Q: The target is YlbF (YheA/YmcA/DUF963 family), a cell fate regulator from Alicyclobacillus: MDRNQLLVQASELADLIAESEEAAAYREAQARLAANREASALLRQFRELREQVGEFQARKVPPLHYRHLLEQADALLSELHRIPDVQSFEMAEKRLNDLLDAVTARLSAAIAEPPQNV

The starting nanobody, numbered sequentially along its chain, is: QVQLQESGGGVVGPGGSLRLACAFSGRVLRVNAMAWFRQTPGEERDFVAAISRSRRSTSYGDFVEGRFTITRDNAKNTVNLQMNFLKPEDTADYYCAAEAEVGLLSYDTYWGQGTQVTVSS

Predicted starting complex, target first:
Amino acid sequence: MDRNQLLVQASELADLIAESEEAAAYREAQARLAANREASALLRQFRELREQVGEFQARKVPPLHYRHLLEQADALLSELHRIPDVQSFEMAEKRLNDLLDAVTARLSAAIAEPPQNV
Amino acid sequence: QVQLQESGGGVVGPGGSLRLACAFSGRVLRVNAMAWFRQTPGEERDFVAAISRSRRSTSYGDFVEGRFTITRDNAKNTVNLQMNFLKPEDTADYYCAAEAEVGLLSYDTYWGQGTQVTVSS
């Protein structure tokens, strides 16, 4: 099998992954999260706080001077993790990543083993 | 998977100019802050400049003294550092850094391999 034929097989694998239950659940969870007004508002607030914290960190401001922002970010994160659509997205994300990791592990294992009966 | 690729380093005379560029590639939900640091052998990395995703916030290390300008292109996930009026003390390895949201509310910081800037007296 030449290199071009290998890449065709890889593209077919990519299509199968895209059509998998894991990928479908991920896309559905992503859409529900994007449509959730409560989650979207909290995500926006958390990301804005994180941007402010990042500015202080880049300027090497001592953490004591922005501890209140860190505490607010932790509180928002706790609220986000209690929302069912956020939990569902995180679960779907993990399931898809586990599938991709398993595929990578199978490819790595195949390379590590010598060919049989040359 | 995720990579930062710096370019634009080189050798220049005092008072000269260089433009560093850095491109973020890889699958992430969003690229947040991007920054430049520099390091000379045997010393800690020094903060040079940073720019937020919104581009509303930029900051510079004190030694920059208005000589450098950081900009970014969010469509291409690239950051640039325009360095003017270069001095021999600006000689260092310059590193690009970026914070990215790699999964929902999961953040990592990435570093490039560095690009050498030499200002010969």

A: The structures and binding effects here may be plausible, but all are computed, not measured.

Q: Any predicted binding penalty from p.Leu104Ala/p.Tyr107His?

A: Yes, a large one, so the start remains the reference. In the binder's CDR3, Leu104 nestles against target Leu33, Leu43 and Phe89, while Tyr107 rests on target Phe46 and Arg50. The variant has no reliable bound position. Lost hydrophobic contact is a likely cause, though the blame cannot be divided between the swaps.

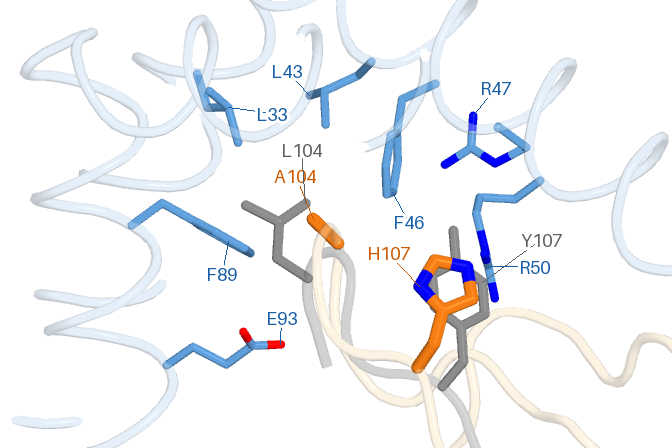
Binder p.Leu104Ala/p.Tyr107His near target Leu33, Leu43, Phe46, Arg50 and Phe89, with old side chains gray, new ones orange and target residues blue. Only one of the repeated predictions is pictured each time, with dashes for its possible hydrogen bonds; the discussion ignores those that don't recur across predictions.

Q: Does p.Glu101Gln/p.Thr109Arg make the binder stickier in the predictions?

A: Yes, much stickier, and this becomes the reference. CDR3 position 101 gives up a salt bridge and only grazes target Arg47, while position 109, previously without steady contact, brushes target Gln57 and Ala58. Binder Ala33 and Ser52 also gain contact with target Glu55. These modest changes do not explain so large a gain, and neither swap is isolated.

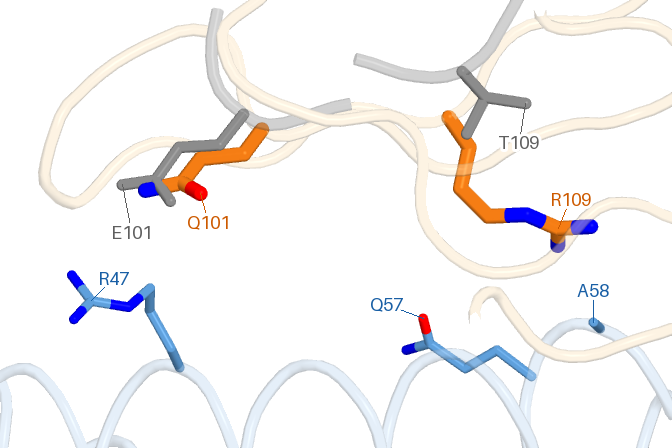
Binder p.Glu101Gln/p.Thr109Arg near target Arg47, Gln57 and Ala58.

Q: True or false: p.Leu105Ser is predicted to bind less tightly than the reference.

A: True, far less tightly. Leu105 in CDR3 sits among target Phe46, Leu77, Leu80, His81 and Glu90. Serine is probably too small and polar for this largely oily pocket, and no convincing complex emerges.

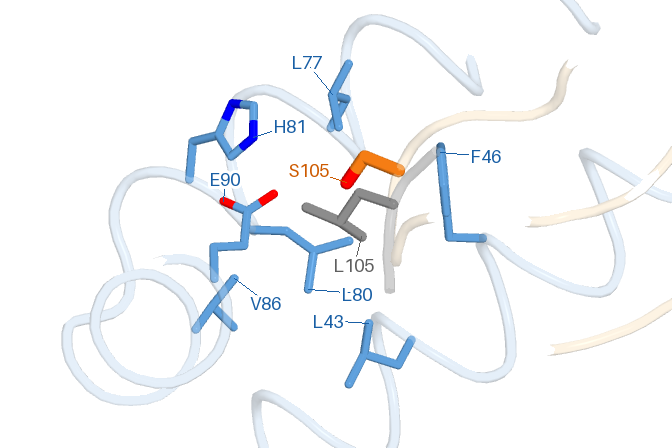
Binder p.Leu105Ser, laid onto the earlier pose, near target Phe46, Leu77 and Leu80.

Q: Is my colleague right that p.Leu105Ile should bind more poorly than the reference?

A: Yes, predicted binding is much weaker. Isoleucine keeps most of leucine's contacts but loses target Leu80. It is just as large and oily but branches nearer the backbone, suggesting that the pocket selects for shape too. Leucine stays.

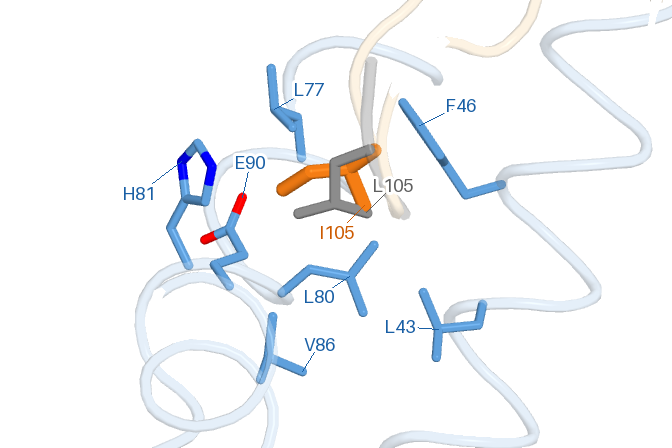
Binder p.Leu105Ile near target Phe46, Leu77, Leu80 and His81.

Q: Does p.Ala33Pro/p.Val102Thr carry a predicted penalty?

A: None, and no bonus either, so neither is kept. In CDR1, Ala33 touches target Glu55, whereas proline meets target Gly54 and Gln57, apparently an even trade. CDR3 position 102 has no steady contact either way.

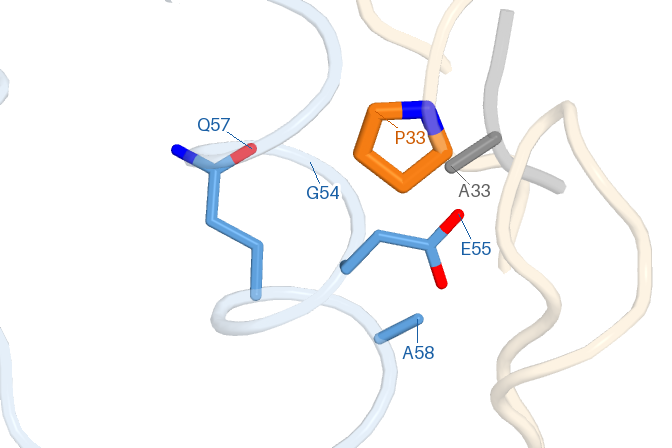
Binder p.Ala33Pro near target Gly54, Glu55, Gln57 and Ala58.

Q: Is the binder expected to be stickier with p.Ala33Ile?

A: Yes, stickier, and it becomes the reference. Isoleucine exchanges alanine's contact with target Glu55 for Gln57 and Ala58, while binder Ser52 and Ser54 gain hydrogen bonds to that glutamate. The longer nonpolar side chain may cover this stretch of helix better and help seat CDR2.

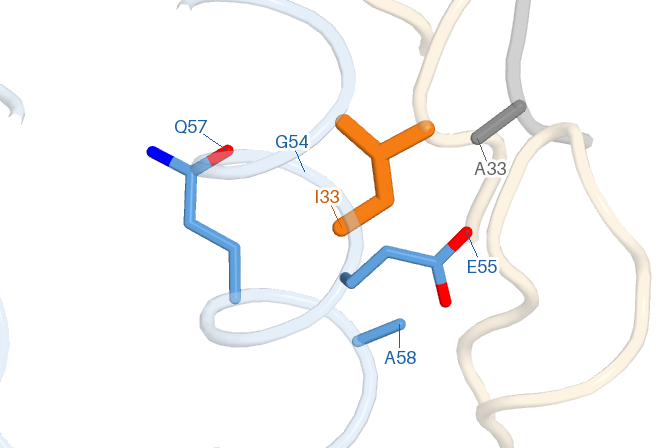
Binder p.Ala33Ile near target Gly54, Glu55, Gln57 and Ala58.

Q: True or false: p.Asn32Val loosens predicted binding relative to the reference.

A: False; it is roughly equal, and Asn32 stays. This CDR1 asparagine only skims target Arg50 and Glu51. Valine leans on Glu51 and the binder shifts, moving its Ile33 onto target Gly54 and Glu55. Contacts seem to be exchanged without net benefit.

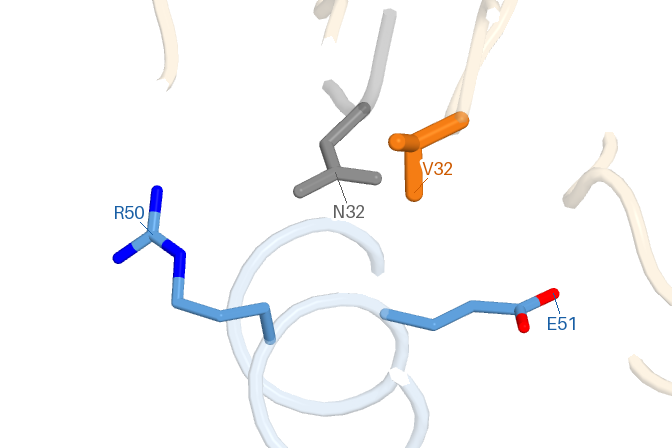
Binder p.Asn32Val near target Arg50 and Glu51.

Q: My colleague expects poorer binding from p.Arg30Asn. Do the predictions agree?

A: No, binding is comparable, and the reference stands. Arg30 in CDR1 lies against target Arg47, pairing two positive charges. Asparagine gives up both the repulsion and the contact, just brushing target Glu51, so the effects may cancel.

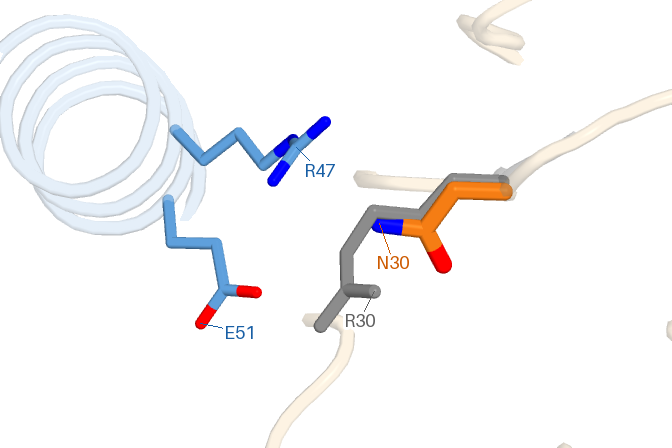
Binder p.Arg30Asn near target Arg47 and Glu51.

Q: Any computed penalty from p.Arg30Asn/p.Gly103Thr?

A: None; it's a bonus, and both swaps enter the reference. Asn30 has no steady contact, but Thr103 in CDR3 rests on target Glu93, which glycine hardly reaches. The binder shifts: its Arg27 meets target Leu100, its Asn32 hydrogen-bonds to the backbone of target Arg50, and its Ile33 leaves target Gln57 and Ala58. Since p.Arg30Asn alone is neutral, threonine probably makes the difference, at least in this pairing.

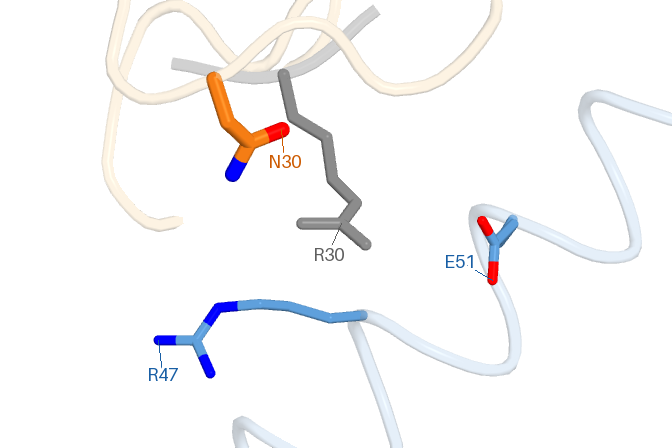
The p.Arg30Asn swap of this pair, near target Arg47 and Glu51.

Q: Does p.Arg55Gly make the modelled binder stickier?

A: No, less sticky. Arg55 in CDR2 forms a salt bridge and a backbone hydrogen bond with target Glu51 and touches target Gln52. Glycine keeps none of this, and binder Asn32 and Ser54 lose hydrogen bonds too. Arginine may help hold this polar network together.

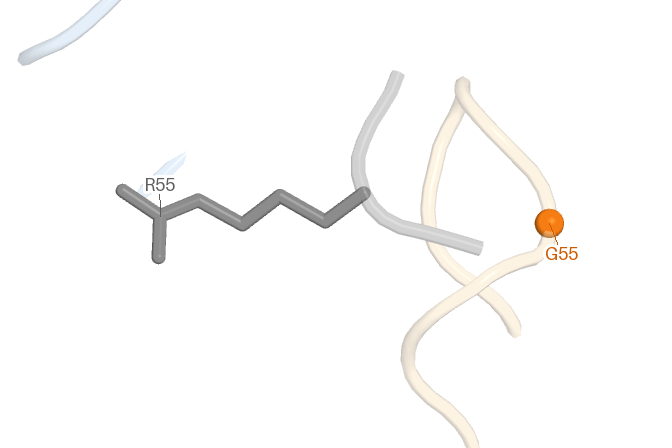
Binder p.Arg55Gly, with the old binder laid onto the new pose and no target residue close enough to draw.

Q: True or false: p.Asn32Trp/p.Thr103Tyr is expected to bind less tightly than the reference.

A: True, by a wide margin. Trp32 lies against target Arg50 and Glu51 but lacks asparagine's hydrogen bond, and binder Ser54 loses one to target Glu51. Tyr103 extends beyond target Glu93 to Asn97. The added bulk may disturb polar pairing, but either swap could be responsible.

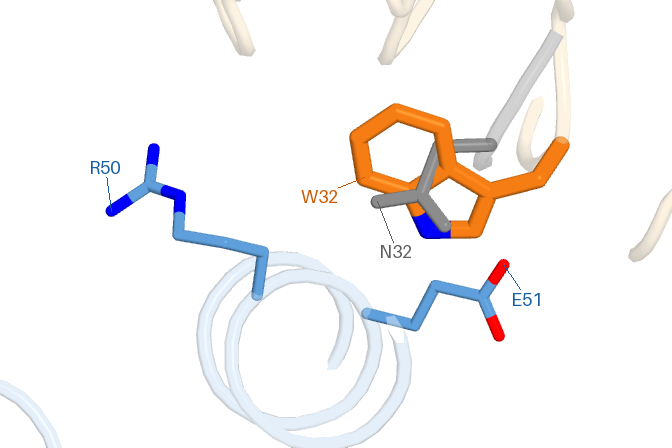
The p.Asn32Trp swap near target Arg50 and Glu51.

Q: Is it true, as my colleague thinks, that p.Ser57Tyr is computed to bind more poorly than the reference?

A: Yes, your colleague is right. Ser57 in CDR2 hydrogen-bonds to target Glu55; tyrosine instead lies across target Glu55 and Arg59. The binder moves, and its Arg27 leaves target Leu100. A small hydroxyl side chain seems the better fit.

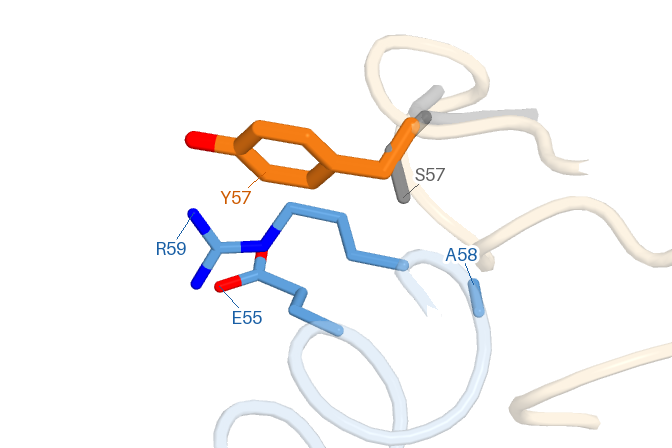
Binder p.Ser57Tyr near target Glu55, Ala58 and Arg59, with the old binder laid onto the new pose.

Q: Any binding penalty predicted for p.Glu99Gly/p.Tyr107Lys?

A: Yes, a heavy one. Both CDR3 residues engage target Arg50, Glu99 through a salt bridge and Tyr107 by lying against it. The variant cannot be placed with confidence. Removing the acid and introducing a positive charge plausibly makes that arginine an unwelcome neighbour, though the two effects are not separated.

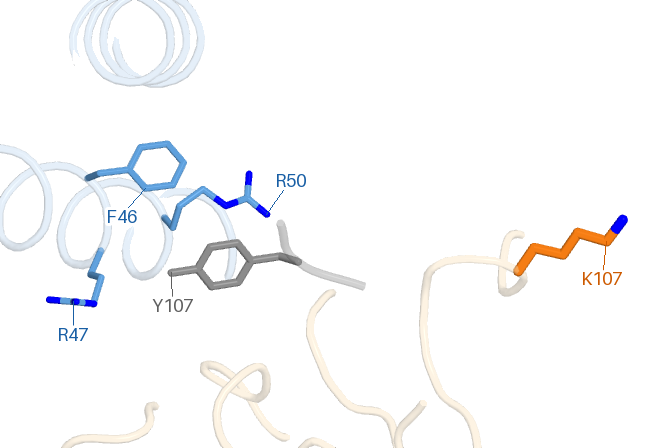
The p.Tyr107Lys swap, laid onto the earlier pose, near target Phe46, Arg47 and Arg50.

Q: Would p.Arg55Glu/p.Arg109Tyr be stickier, according to the predictions?

A: No, less sticky. Binder Arg55 loses its hold on target Glu51, and binder Arg109 its hydrogen bond to target Gln57; neither replacement makes steady contact. An acid facing target Glu51 could be repelled, but both losses may matter.

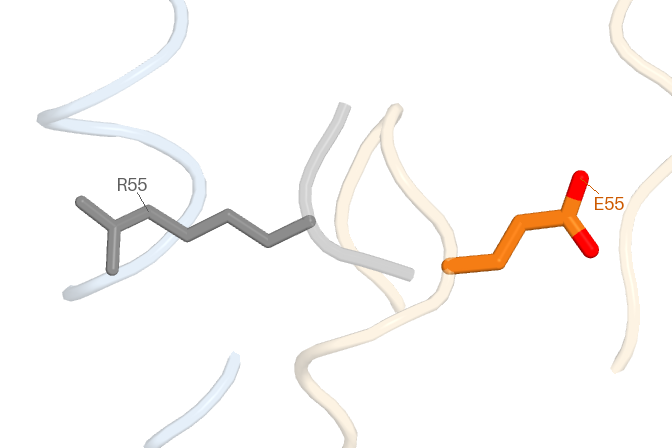
The p.Arg55Glu swap, with the old binder laid onto the new pose and no target residue close enough to draw.

Q: True or false: p.Asn32His/p.Arg53Lys has weaker predicted binding than the reference.

A: True, much weaker. His32 touches target Arg50 and Glu51 without asparagine's hydrogen bond. In CDR2, Lys53 forms a salt bridge with target Glu51 in place of a backbone hydrogen bond. The binder shifts and loses contacts with target Gly54 and Leu100, so the new charge pair apparently cannot offset a poorer overall fit.

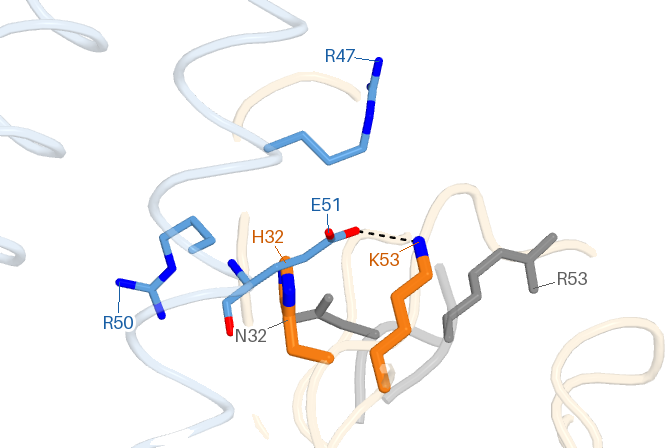
Binder p.Asn32His/p.Arg53Lys near target Arg47, Arg50 and Glu51.

Q: My colleague suspects that p.Ser52Leu/p.Arg109Tyr binds more poorly than the reference. Is that the prediction?

A: Yes, far more poorly. Ser52 in CDR2 hydrogen-bonds to target Glu51 and touches target Glu55, whereas leucine scarcely meets Glu51. Tyr109 gives up the bond to target Gln57, and binder Asn32 and Ser57 lose hydrogen bonds as well. Leucine looks ill suited between two acids, but it is not tested alone.

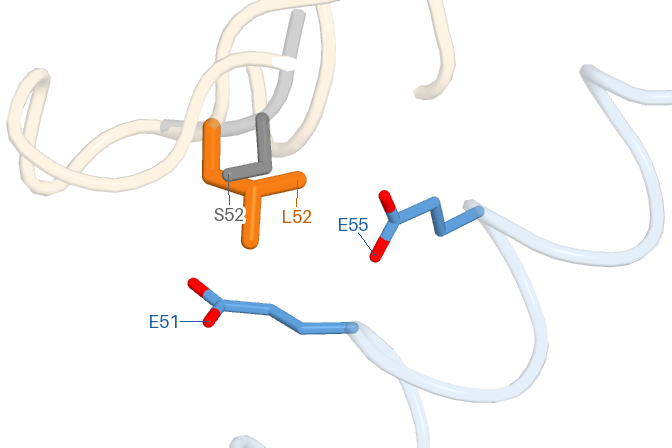
The p.Ser52Leu swap near target Glu51 and Glu55.

Q: Does p.Arg55His/p.Thr103Arg cost any predicted binding?

A: No, nor does it add any, so the reference stands. His55 has no steady contact, but Arg103 reaches target Glu93 and Asn97, and binder Arg27 gains a hydrogen bond to target Asn97. Gains here may balance the loss at target Glu51.

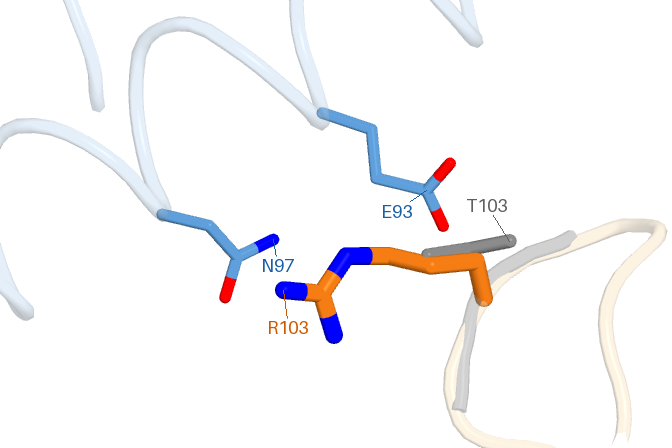
The p.Thr103Arg swap near target Glu93 and Asn97.

Q: Does p.Arg55Gly/p.Tyr107Met make the predicted complex stickier?

A: No, far less sticky, with no dependable binding position. Binder Arg55's bonds to target Glu51 and the Tyr107 ring on target Arg50 are both removed. Glycine alone does less harm, suggesting that flexible methionine is a poor substitute for the flat ring, at least in this combination.

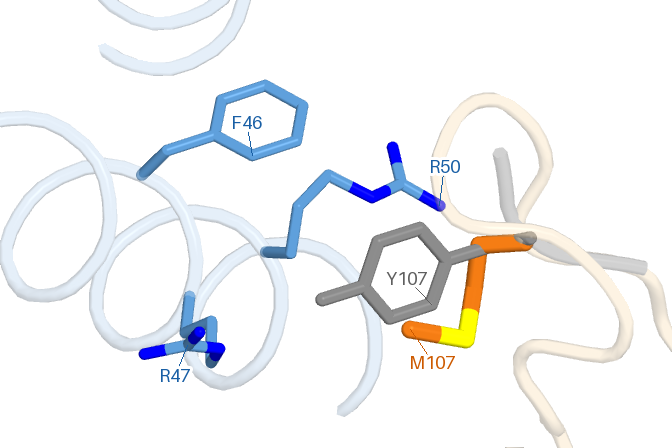
The p.Tyr107Met swap, laid onto the earlier pose, near target Phe46, Arg47 and Arg50.

Q: True or false: p.Thr103Ile is modelled to bind less tightly than the reference.

A: True, far less tightly. Threonine rests on target Glu93, but isoleucine yields no trustworthy complex. Size alone is an unlikely reason, since arginine is tolerated alongside p.Arg55His. A wholly oily side chain may be unwelcome beside target Glu93 and Asn97.

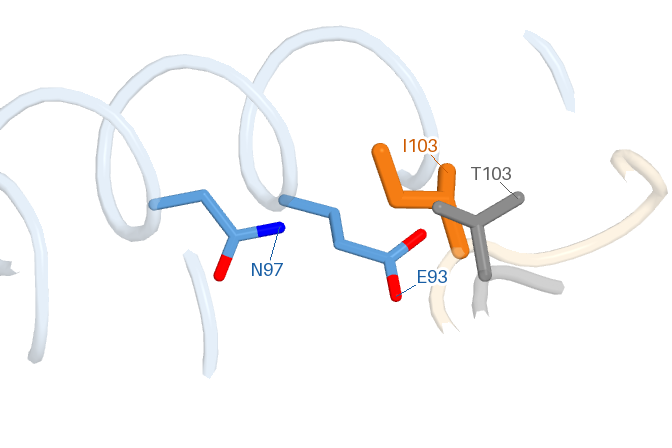
Binder p.Thr103Ile near target Glu93 and Asn97.

Q: Which design comes out best overall?

A: The reference from step nine, carrying p.Arg30Asn/p.Ala33Ile/p.Glu101Gln/p.Gly103Thr/p.Thr109Arg. It has a confidently modelled interface and is predicted to bind far better than the start: QVQLQESGGGVVGPGGSLRLACAFSGRVLNVNIMAWFRQTPGEERDFVAAISRSRRSTSYGDFVEGRFTITRDNAKNTVNLQMNFLKPEDTADYYCAAEAQVTLLSYDRYWGQGTQVTVSS

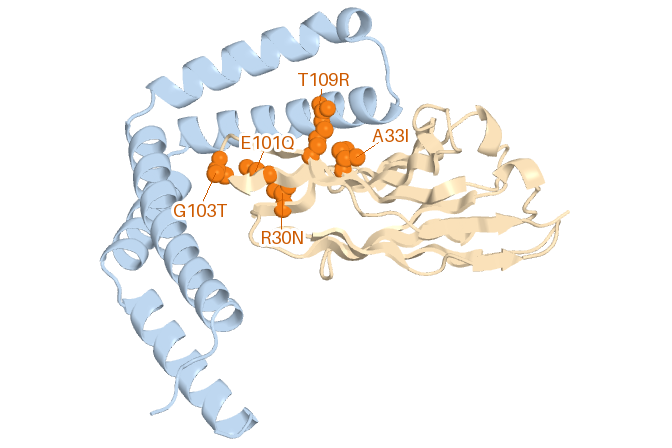
The whole final complex, with the target pale blue, the binder pale orange and side chains that differ from the start as orange spheres.

Q: What does this target want from a binder?

A: The predictions favor a well-fitted hydrophobic anchor in CDR3. Binder Leu105 fills the pocket at target Phe46, Leu77 and Leu80, where neither serine nor isoleucine substitutes, and binder Leu104 covers target Leu33, Leu43 and Phe89. Target Arg50 is met by an acid at binder position 99 and an aromatic ring at 107. The evidence for 99, 104 and 107 comes only from paired swaps.

Around target Glu51 and Glu55, the predictions favor small hydrogen-bonding side chains, as in binder Asn32, Ser52, Ser54 and Ser57, supported by the positive charge of Arg55. They also favor binder Ile33 against that helix, Thr103 beside target Glu93, and Gln101 together with Arg109, which bonds to target Gln57.

They argue against reshaping binder Leu105, placing isoleucine at 103, crowding the polar network with bulky residues, or removing Arg55 without compensation. An added contact or salt bridge offers no assurance of better predicted binding when it displaces the contacts around it.